# Nanobody variants against a Bacillales ABM domain protein

The target is an ABM domain-containing protein from Bacillales, possibly one domain of a longer chain.

Target sequence: MIIIHAFLKVEPIHRNEFLEQAKKVTMPSQEEEGNISYQFFEDPEQPNEFVFIEKWKDQAAITYHEQTSHFKTFVSNVPGLLREPLHVELFEAAARQ

Starting nanobody: EVQLVESGGGVVQPGGSLRLSCAASGSTRGIIYMYWYRQAAGIERELIATINFLGFTEYVDSVKGRFTISRDNSENTMYLQMNSLRAEDTGLYYCAADNNGDPDNPDYWGQGTLVTVSS

In silico complex, binder last:
Amino acid sequence: MIIIHAFLKVEPIHRNEFLEQAKKVTMPSQEEEGNISYQFFEDPEQPNEFVFIEKWKDQAAITYHEQTSHFKTFVSNVPGLLREPLHVELFEAAARQ
Amino acid sequence: EVQLVESGGGVVQPGGSLRLSCAASGSTRGIIYMYWYRQAAGIERELIATINFLGFTEYVDSVKGRFTISRDNSENTMYLQMNSLRAEDTGLYYCAADNNGDPDNPDYWGQGTLVTVSS
């Protein structure tokens, strides 16, 4: 299992467009066969600071995700809404029983 | 349309280091895949490293542990840190990019930057 944390700091003027784009990418990503979970959250103490928390079965699932239209749309539209580059953390993990 | 421009090539002694850059300009669409290739005289151009938008990397065995690919999505720039350079690393280094993940036929190519490793 691969875990992705993608941190996004959104320019306040772009908040509504960012939320629209984040919602557009979320449901199609959750419908992918290789997706275990896909959600985003906002920091309640830091307005316009978000994290996507994603769980994928394997690297092949992530490679497939990168080819989807919903991923390509996100990559095209979202970087321009941020006040600094997105920060990604990647983990190889196994669930504890 | 995307233009790719490499820089940072030069002459270095064996065991030395160089850092190559590949700057992308043009289209506002995000670039998903970026690549480094090298071509020595009389040899086919070979893929040596790949990085995607999320920062996942792959390397051919001959450069693993010596070369590090990275990218800055805000600057649309990719880098290749080359350490422990050897004579066989001499060649013309190209960057390339696409959105389909097809290293046999990338959509965009740079002009190349020359790396010479000699004593």

The target site combines helical residues from Gln59 to Ser76, strand residues Ile4, Val88 and Leu90, and loop residues Pro85 and Leu86. Numbering is sequential along each chain, not by an antibody scheme.

All structures and outcomes here are computed predictions, and real binding may differ. Each variant changes the reference, the best nanobody so far, and is compared with it.

## Phenylalanine 53 to leucine

What does a smaller hydrophobic side chain do here in the CDR2 loop?

Result: Predicted binding is weaker. Phe53 rests against target Val75, Pro79 and Leu86; with leucine, the nanobody cannot be placed reliably. Leucine may underfill this nonpolar patch.

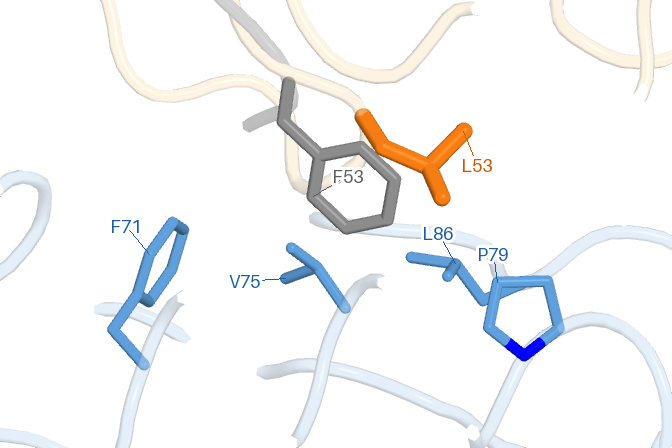
Phenylalanine 53 to leucine, old side chain gray and new orange, with target Phe71, Val75, Pro79 and Leu86 in blue. Throughout, dashed lines are the polar contacts of just the one model drawn; the discussion ignores those that don't recur across predictions.

## Arginine 29 to glycine, phenylalanine 53 to leucine, phenylalanine 56 to isoleucine

How does trimming CDR1 and CDR2 together fare?

Result: The variant is predicted to bind worse. Arg29 touches target Ser76 in the reference, and Phe56 meets target Ile62 and Leu90. The new arrangement is uncertain, and Leu53 alone could account for that.

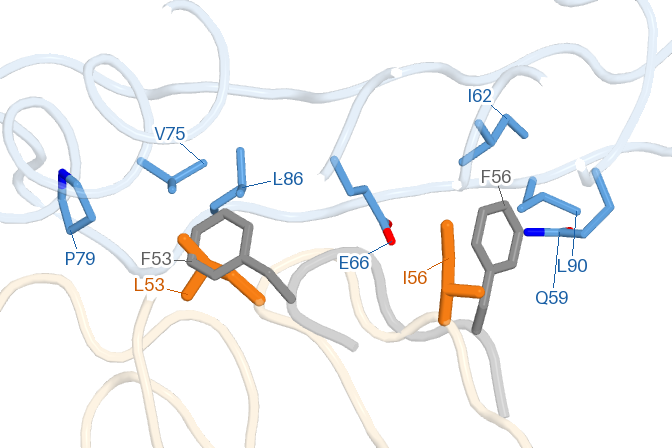
The changes at 53 and 56, with target Ile62, Val75, Leu86 and Leu90.

## Arginine 29 to alanine, tyrosine 33 to phenylalanine, phenylalanine 53 to leucine

What if two CDR1 changes accompany Leu53?

Result: Predicted binding is weaker. The reference's Tyr33 hydrogen-bonds to target Glu66 and Gln67, whereas the variant has no dependable placement. Leu53 is again the likely cause, obscuring the other changes.

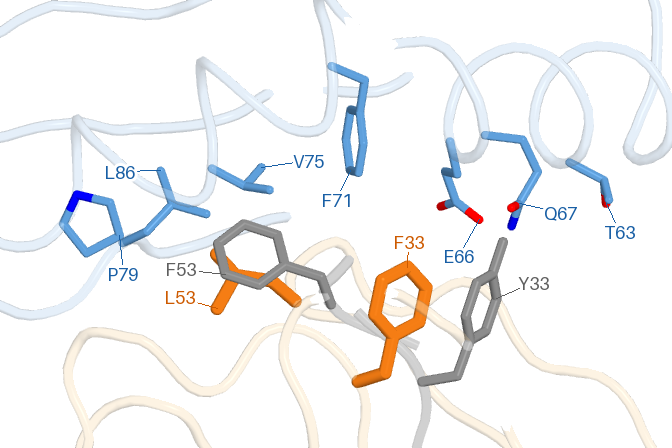
The changes at 33 and 53, with target Glu66, Gln67, Val75 and Leu86.

## Phenylalanine 56 to leucine, asparagine 99 to leucine

How do leucines in CDR2 and CDR3 compare?

Result: Predicted binding is about the same, so the reference stays. Leu56 keeps target Ile62 and Leu90 and adds Gln59. Leu99 retains a backbone hydrogen bond with target Gln67, suggesting that asparagine's side chain is dispensable.

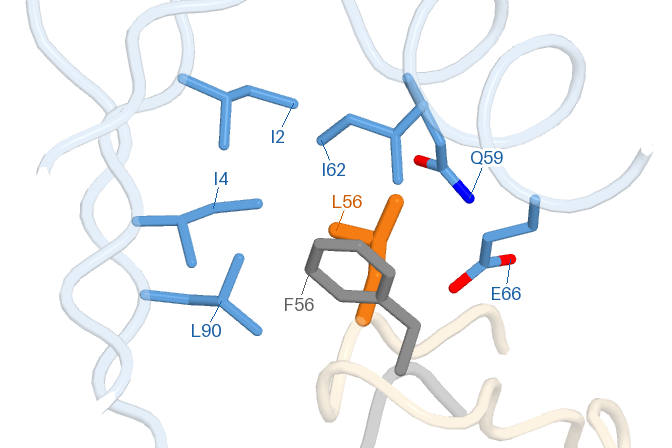
Phenylalanine 56 to leucine, with target Gln59, Ile62 and Leu90.

## Arginine 29 to glutamine, tyrosine 33 to phenylalanine

What follows when CDR1 sheds a charge and a hydroxyl?

Result: Predicted binding is stronger, and this becomes the reference. Gln29 only grazes target Ser76. Phe33 lies against target Glu66 and Gln67 without tyrosine's hydrogen bonds, and binder Asn99 loses its bond to Gln67.

However, the backbones of binder Phe53 and Leu54 now hydrogen-bond to Glu66. Removing the hydroxyl may free that carboxylate for CDR2, though neither change is tested alone.

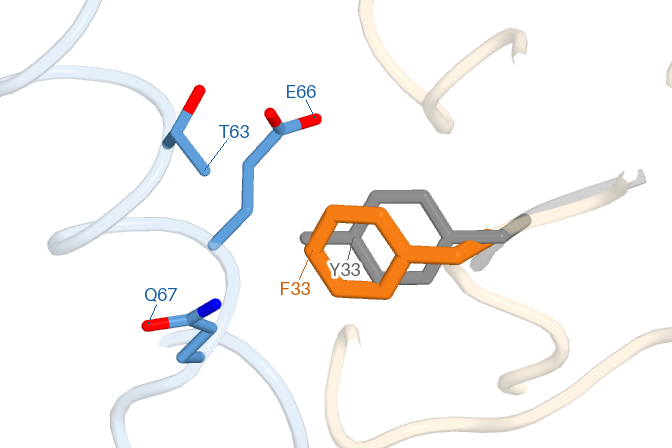
Tyrosine 33 to phenylalanine, with target Thr63, Glu66 and Gln67.

## Glutamine 29 to alanine, leucine 54 to lysine, phenylalanine 56 to isoleucine

How does a charge in CDR2 fare alongside two smaller residues?

Result: Predicted binding is much weaker, with no reliable complex. Leu54 contacts target Glu66, Phe71 and Val88 in the reference. Burying lysine beside the two nonpolar residues plausibly costs more than the nearby glutamate repays.

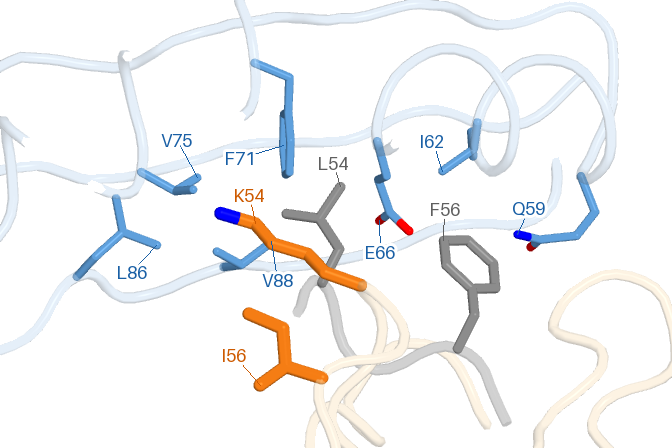
The changes at 54 and 56, with target Ile62, Glu66, Phe71 and Val88.

## Glutamine 29 to serine

Does length matter at this CDR1 position?

Result: Predicted binding is essentially unchanged, and Gln29 stays. Serine rests against target Ser76, which glutamine only brushes, so this contact seems to contribute little.

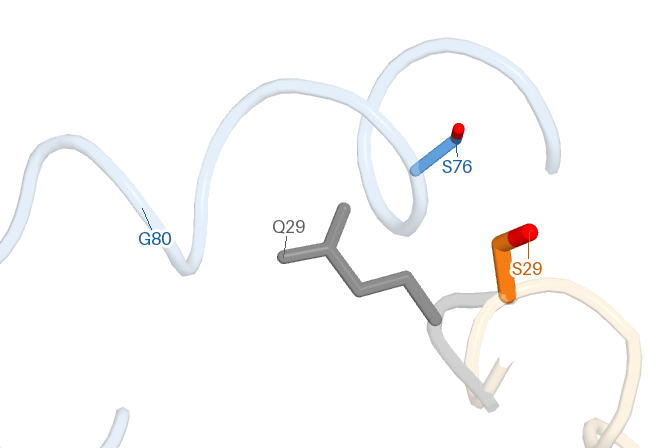
Glutamine 29 to serine, with target Ser76 and Gly80.

## Glycine 30 to tyrosine, phenylalanine 56 to histidine

What do a bulkier CDR1 and a more polar CDR2 bring?

Result: The variant is predicted to bind far worse, and its placement is unresolved. In the reference, Gly30 skims target Ser76, while Phe56 meets target Ile2, Gln59, Ile62 and Leu90. Tyrosine may distort the loop, or histidine may suit that largely nonpolar patch poorly.

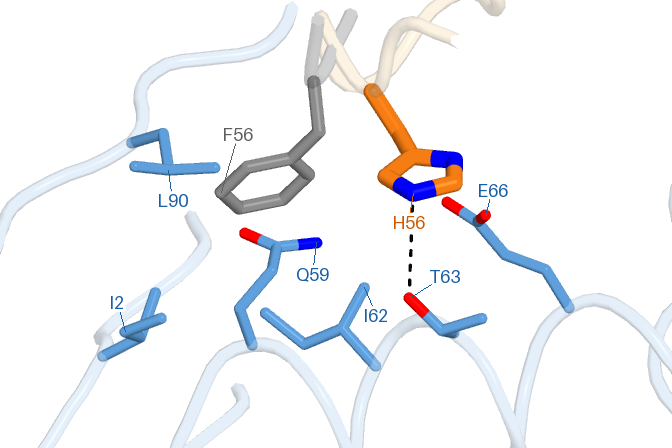
Phenylalanine 56 to histidine, with target Ile2, Gln59, Ile62 and Leu90.

## Isoleucine 32 to valine, phenylalanine 33 to leucine

What happens when two hydrophobic CDR1 residues shrink?

Result: Much weaker binding is predicted, without a settled arrangement. Ile32 covers target Glu66, Phe71 and Val75, and Phe33 covers Glu66 and Gln67. Their replacements probably cannot span this helical surface as well.

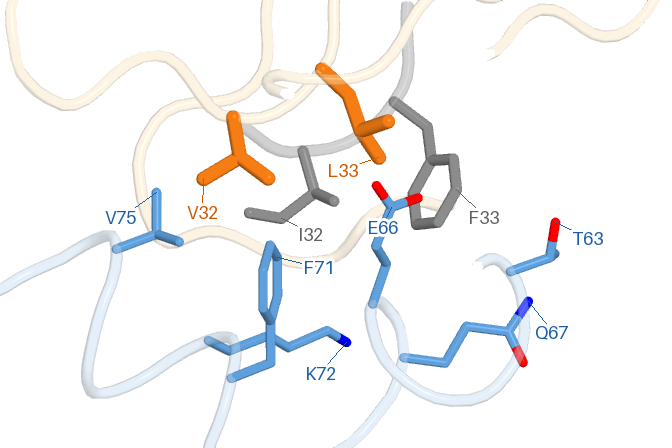
The changes at 32 and 33, with target Glu66, Gln67, Phe71 and Val75.

## Isoleucine 31 to leucine, phenylalanine 33 to tyrosine, phenylalanine 53 to leucine

How do three conservative changes across CDR1 and CDR2 combine?

Result: Predicted binding is far weaker, and the new contacts are unknown. Ile31 has no consistent target partner, but Phe53 meets target Phe71, Val75 and Leu86. Losing that ring is unfavorable alone, and the restored hydroxyl at 33 may compound it.

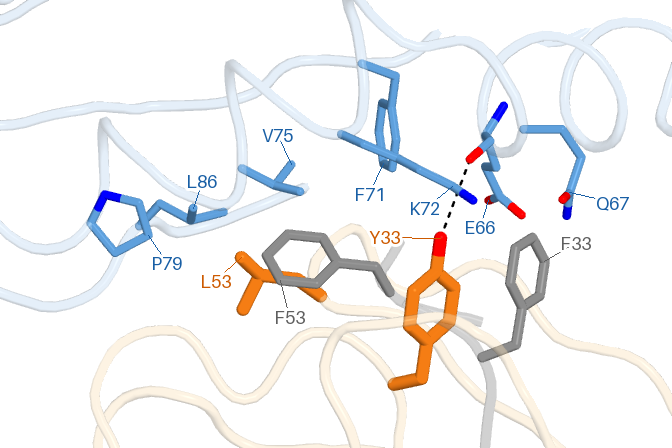
The changes at 33 and 53, with target Glu66, Phe71, Val75 and Leu86.

## Isoleucine 32 to arginine, asparagine 52 to arginine, leucine 54 to valine

What do two positive charges and a shorter side chain do in these loops?

Result: This variant is predicted to bind much worse and has no trustworthy placement. All three original residues touch target Glu66, Asn52 through a hydrogen bond. Despite their complementary charge, arginines may be too large here.

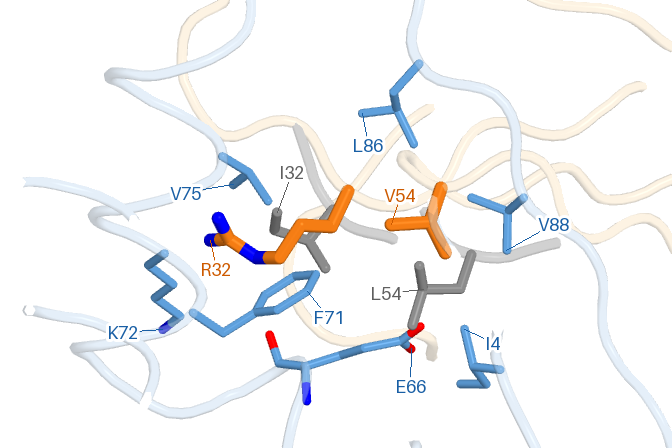
The changes at 32 and 54, with target Glu66, Phe71, Val75 and Val88.

## Asparagine 52 to serine

How does a smaller polar residue fare in CDR2?

Result: Stronger binding is predicted, making this the reference. Ser52 keeps the hydrogen bond to target Glu66 without asparagine's additional packing against it. A compact hydroxyl may satisfy the carboxylate with less crowding.

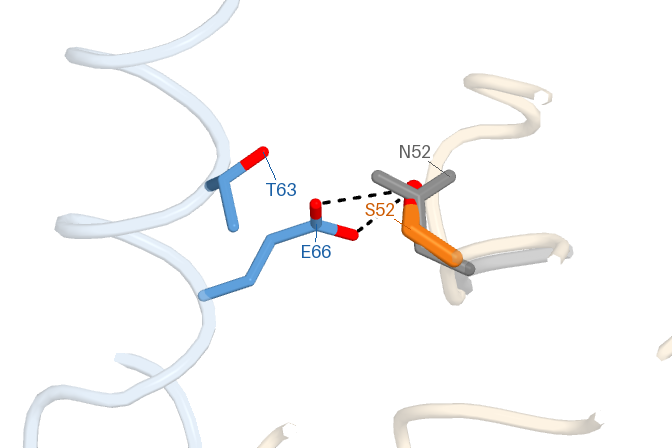
Asparagine 52 to serine, with target Thr63 and Glu66.

## Phenylalanine 33 to glutamine, asparagine 99 to phenylalanine

What if CDR1 gives up a ring and CDR3 receives one?

Result: Predicted binding is weaker. Phe33 contacts target Thr63 and Gln67, and Asn99 has a backbone hydrogen bond with target Lys72; neither replacement holds a lasting contact. Binder Asn100 also loses its bonds to Gln67 and Lys72. New contacts, including binder Gln29 with target Pro79 and Gly80, apparently do not compensate.

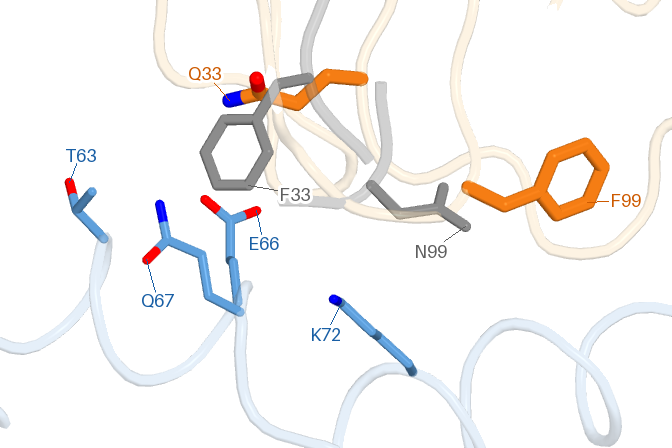
The changes at 33 and 99, with target Thr63, Gln67 and Lys72.

## Threonine 28 to isoleucine, phenylalanine 56 to isoleucine, asparagine 99 to serine

What comes of one change in each CDR?

Result: The variant is predicted to bind better and becomes the reference. Position 28 makes no steady contact either way. Ile56 keeps target Gln59 and Ile62 but gives up Ile2 and Leu90, while Ser99 preserves the backbone bond to target Lys72. These contacts do not explain the gain.

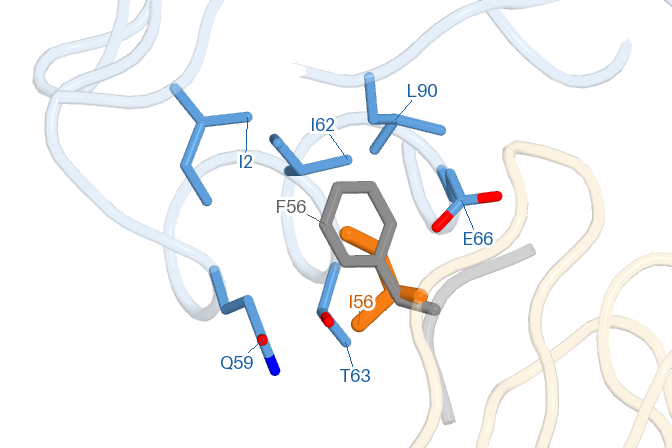
Phenylalanine 56 to isoleucine, with target Ile2, Gln59, Ile62 and Leu90.

## Isoleucine 56 to phenylalanine, serine 99 to proline

How does restoring the CDR2 ring fare with proline in CDR3?

Result: Predicted binding is much weaker. Phe56 regains target Ile2 and Leu90, but Pro99 loses the backbone bond to target Lys72. Since earlier references carry Phe56, proline's constraint on the backbone is the likelier cause.

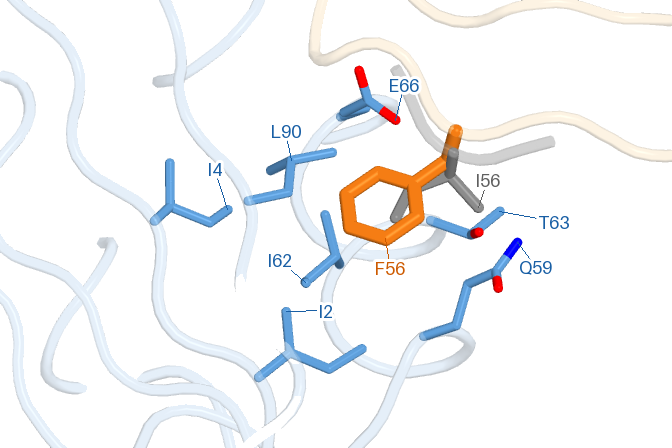
Isoleucine 56 to phenylalanine, with target Ile2, Gln59, Ile62 and Leu90.

## Isoleucine 32 to lysine, serine 52 to arginine, phenylalanine 53 to tyrosine

What do two charges and a hydroxyl do in CDR1 and CDR2?

Result: Far weaker binding is predicted, with no convincing complex. Ile32 and Phe53 share target Phe71 and Val75, and Ser52 bonds to target Glu66. Polar groups probably suit that hydrophobic patch poorly, and arginine may crowd Glu66.

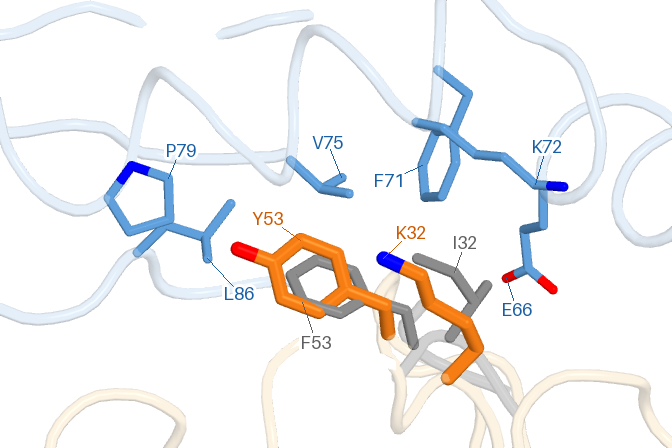
The changes at 32 and 53, with target Glu66, Phe71, Val75 and Leu86.

## What this target wants from a binder

The best design carries Ile28, Gln29, Phe33, Ser52, Ile56 and Ser99, and is predicted to bind far better than the start.

Final sequence: EVQLVESGGGVVQPGGSLRLSCAASGSIQGIIFMYWYRQAAGIERELIATISFLGITEYVDSVKGRFTISRDNSENTMYLQMNSLRAEDTGLYYCAADSNGDPDNPDYWGQGTLVTVSS

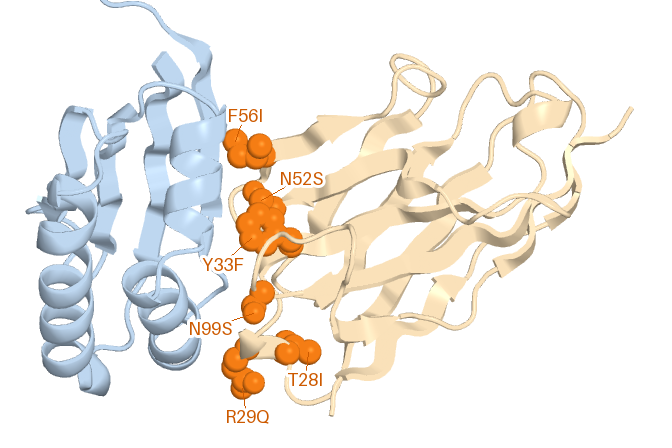
The final complex, target pale blue and binder pale orange, with side chains that differ from the start as orange spheres.

The predictions favor surrounding target Glu66 with hydrogen bonds from the binder's small Ser52 and its backbone at 53 and 54. They favor hydrophobic Ile32, Phe53 and Leu54 over target Phe71 and its nonpolar neighbors, and Phe33 against target Thr63, Glu66 and Gln67. Binder position 56 accepts several hydrophobic side chains beside target Ile62, while Ser99 and Asn100 in CDR3 hydrogen-bond to target Lys72. Binder position 29 accepts glutamine or serine.

The predictions disfavor leucine at binder position 53. On the less certain evidence of combined changes, they also argue against long positive side chains at 32, 52 or 54, losing the ring at 33, and proline at 99.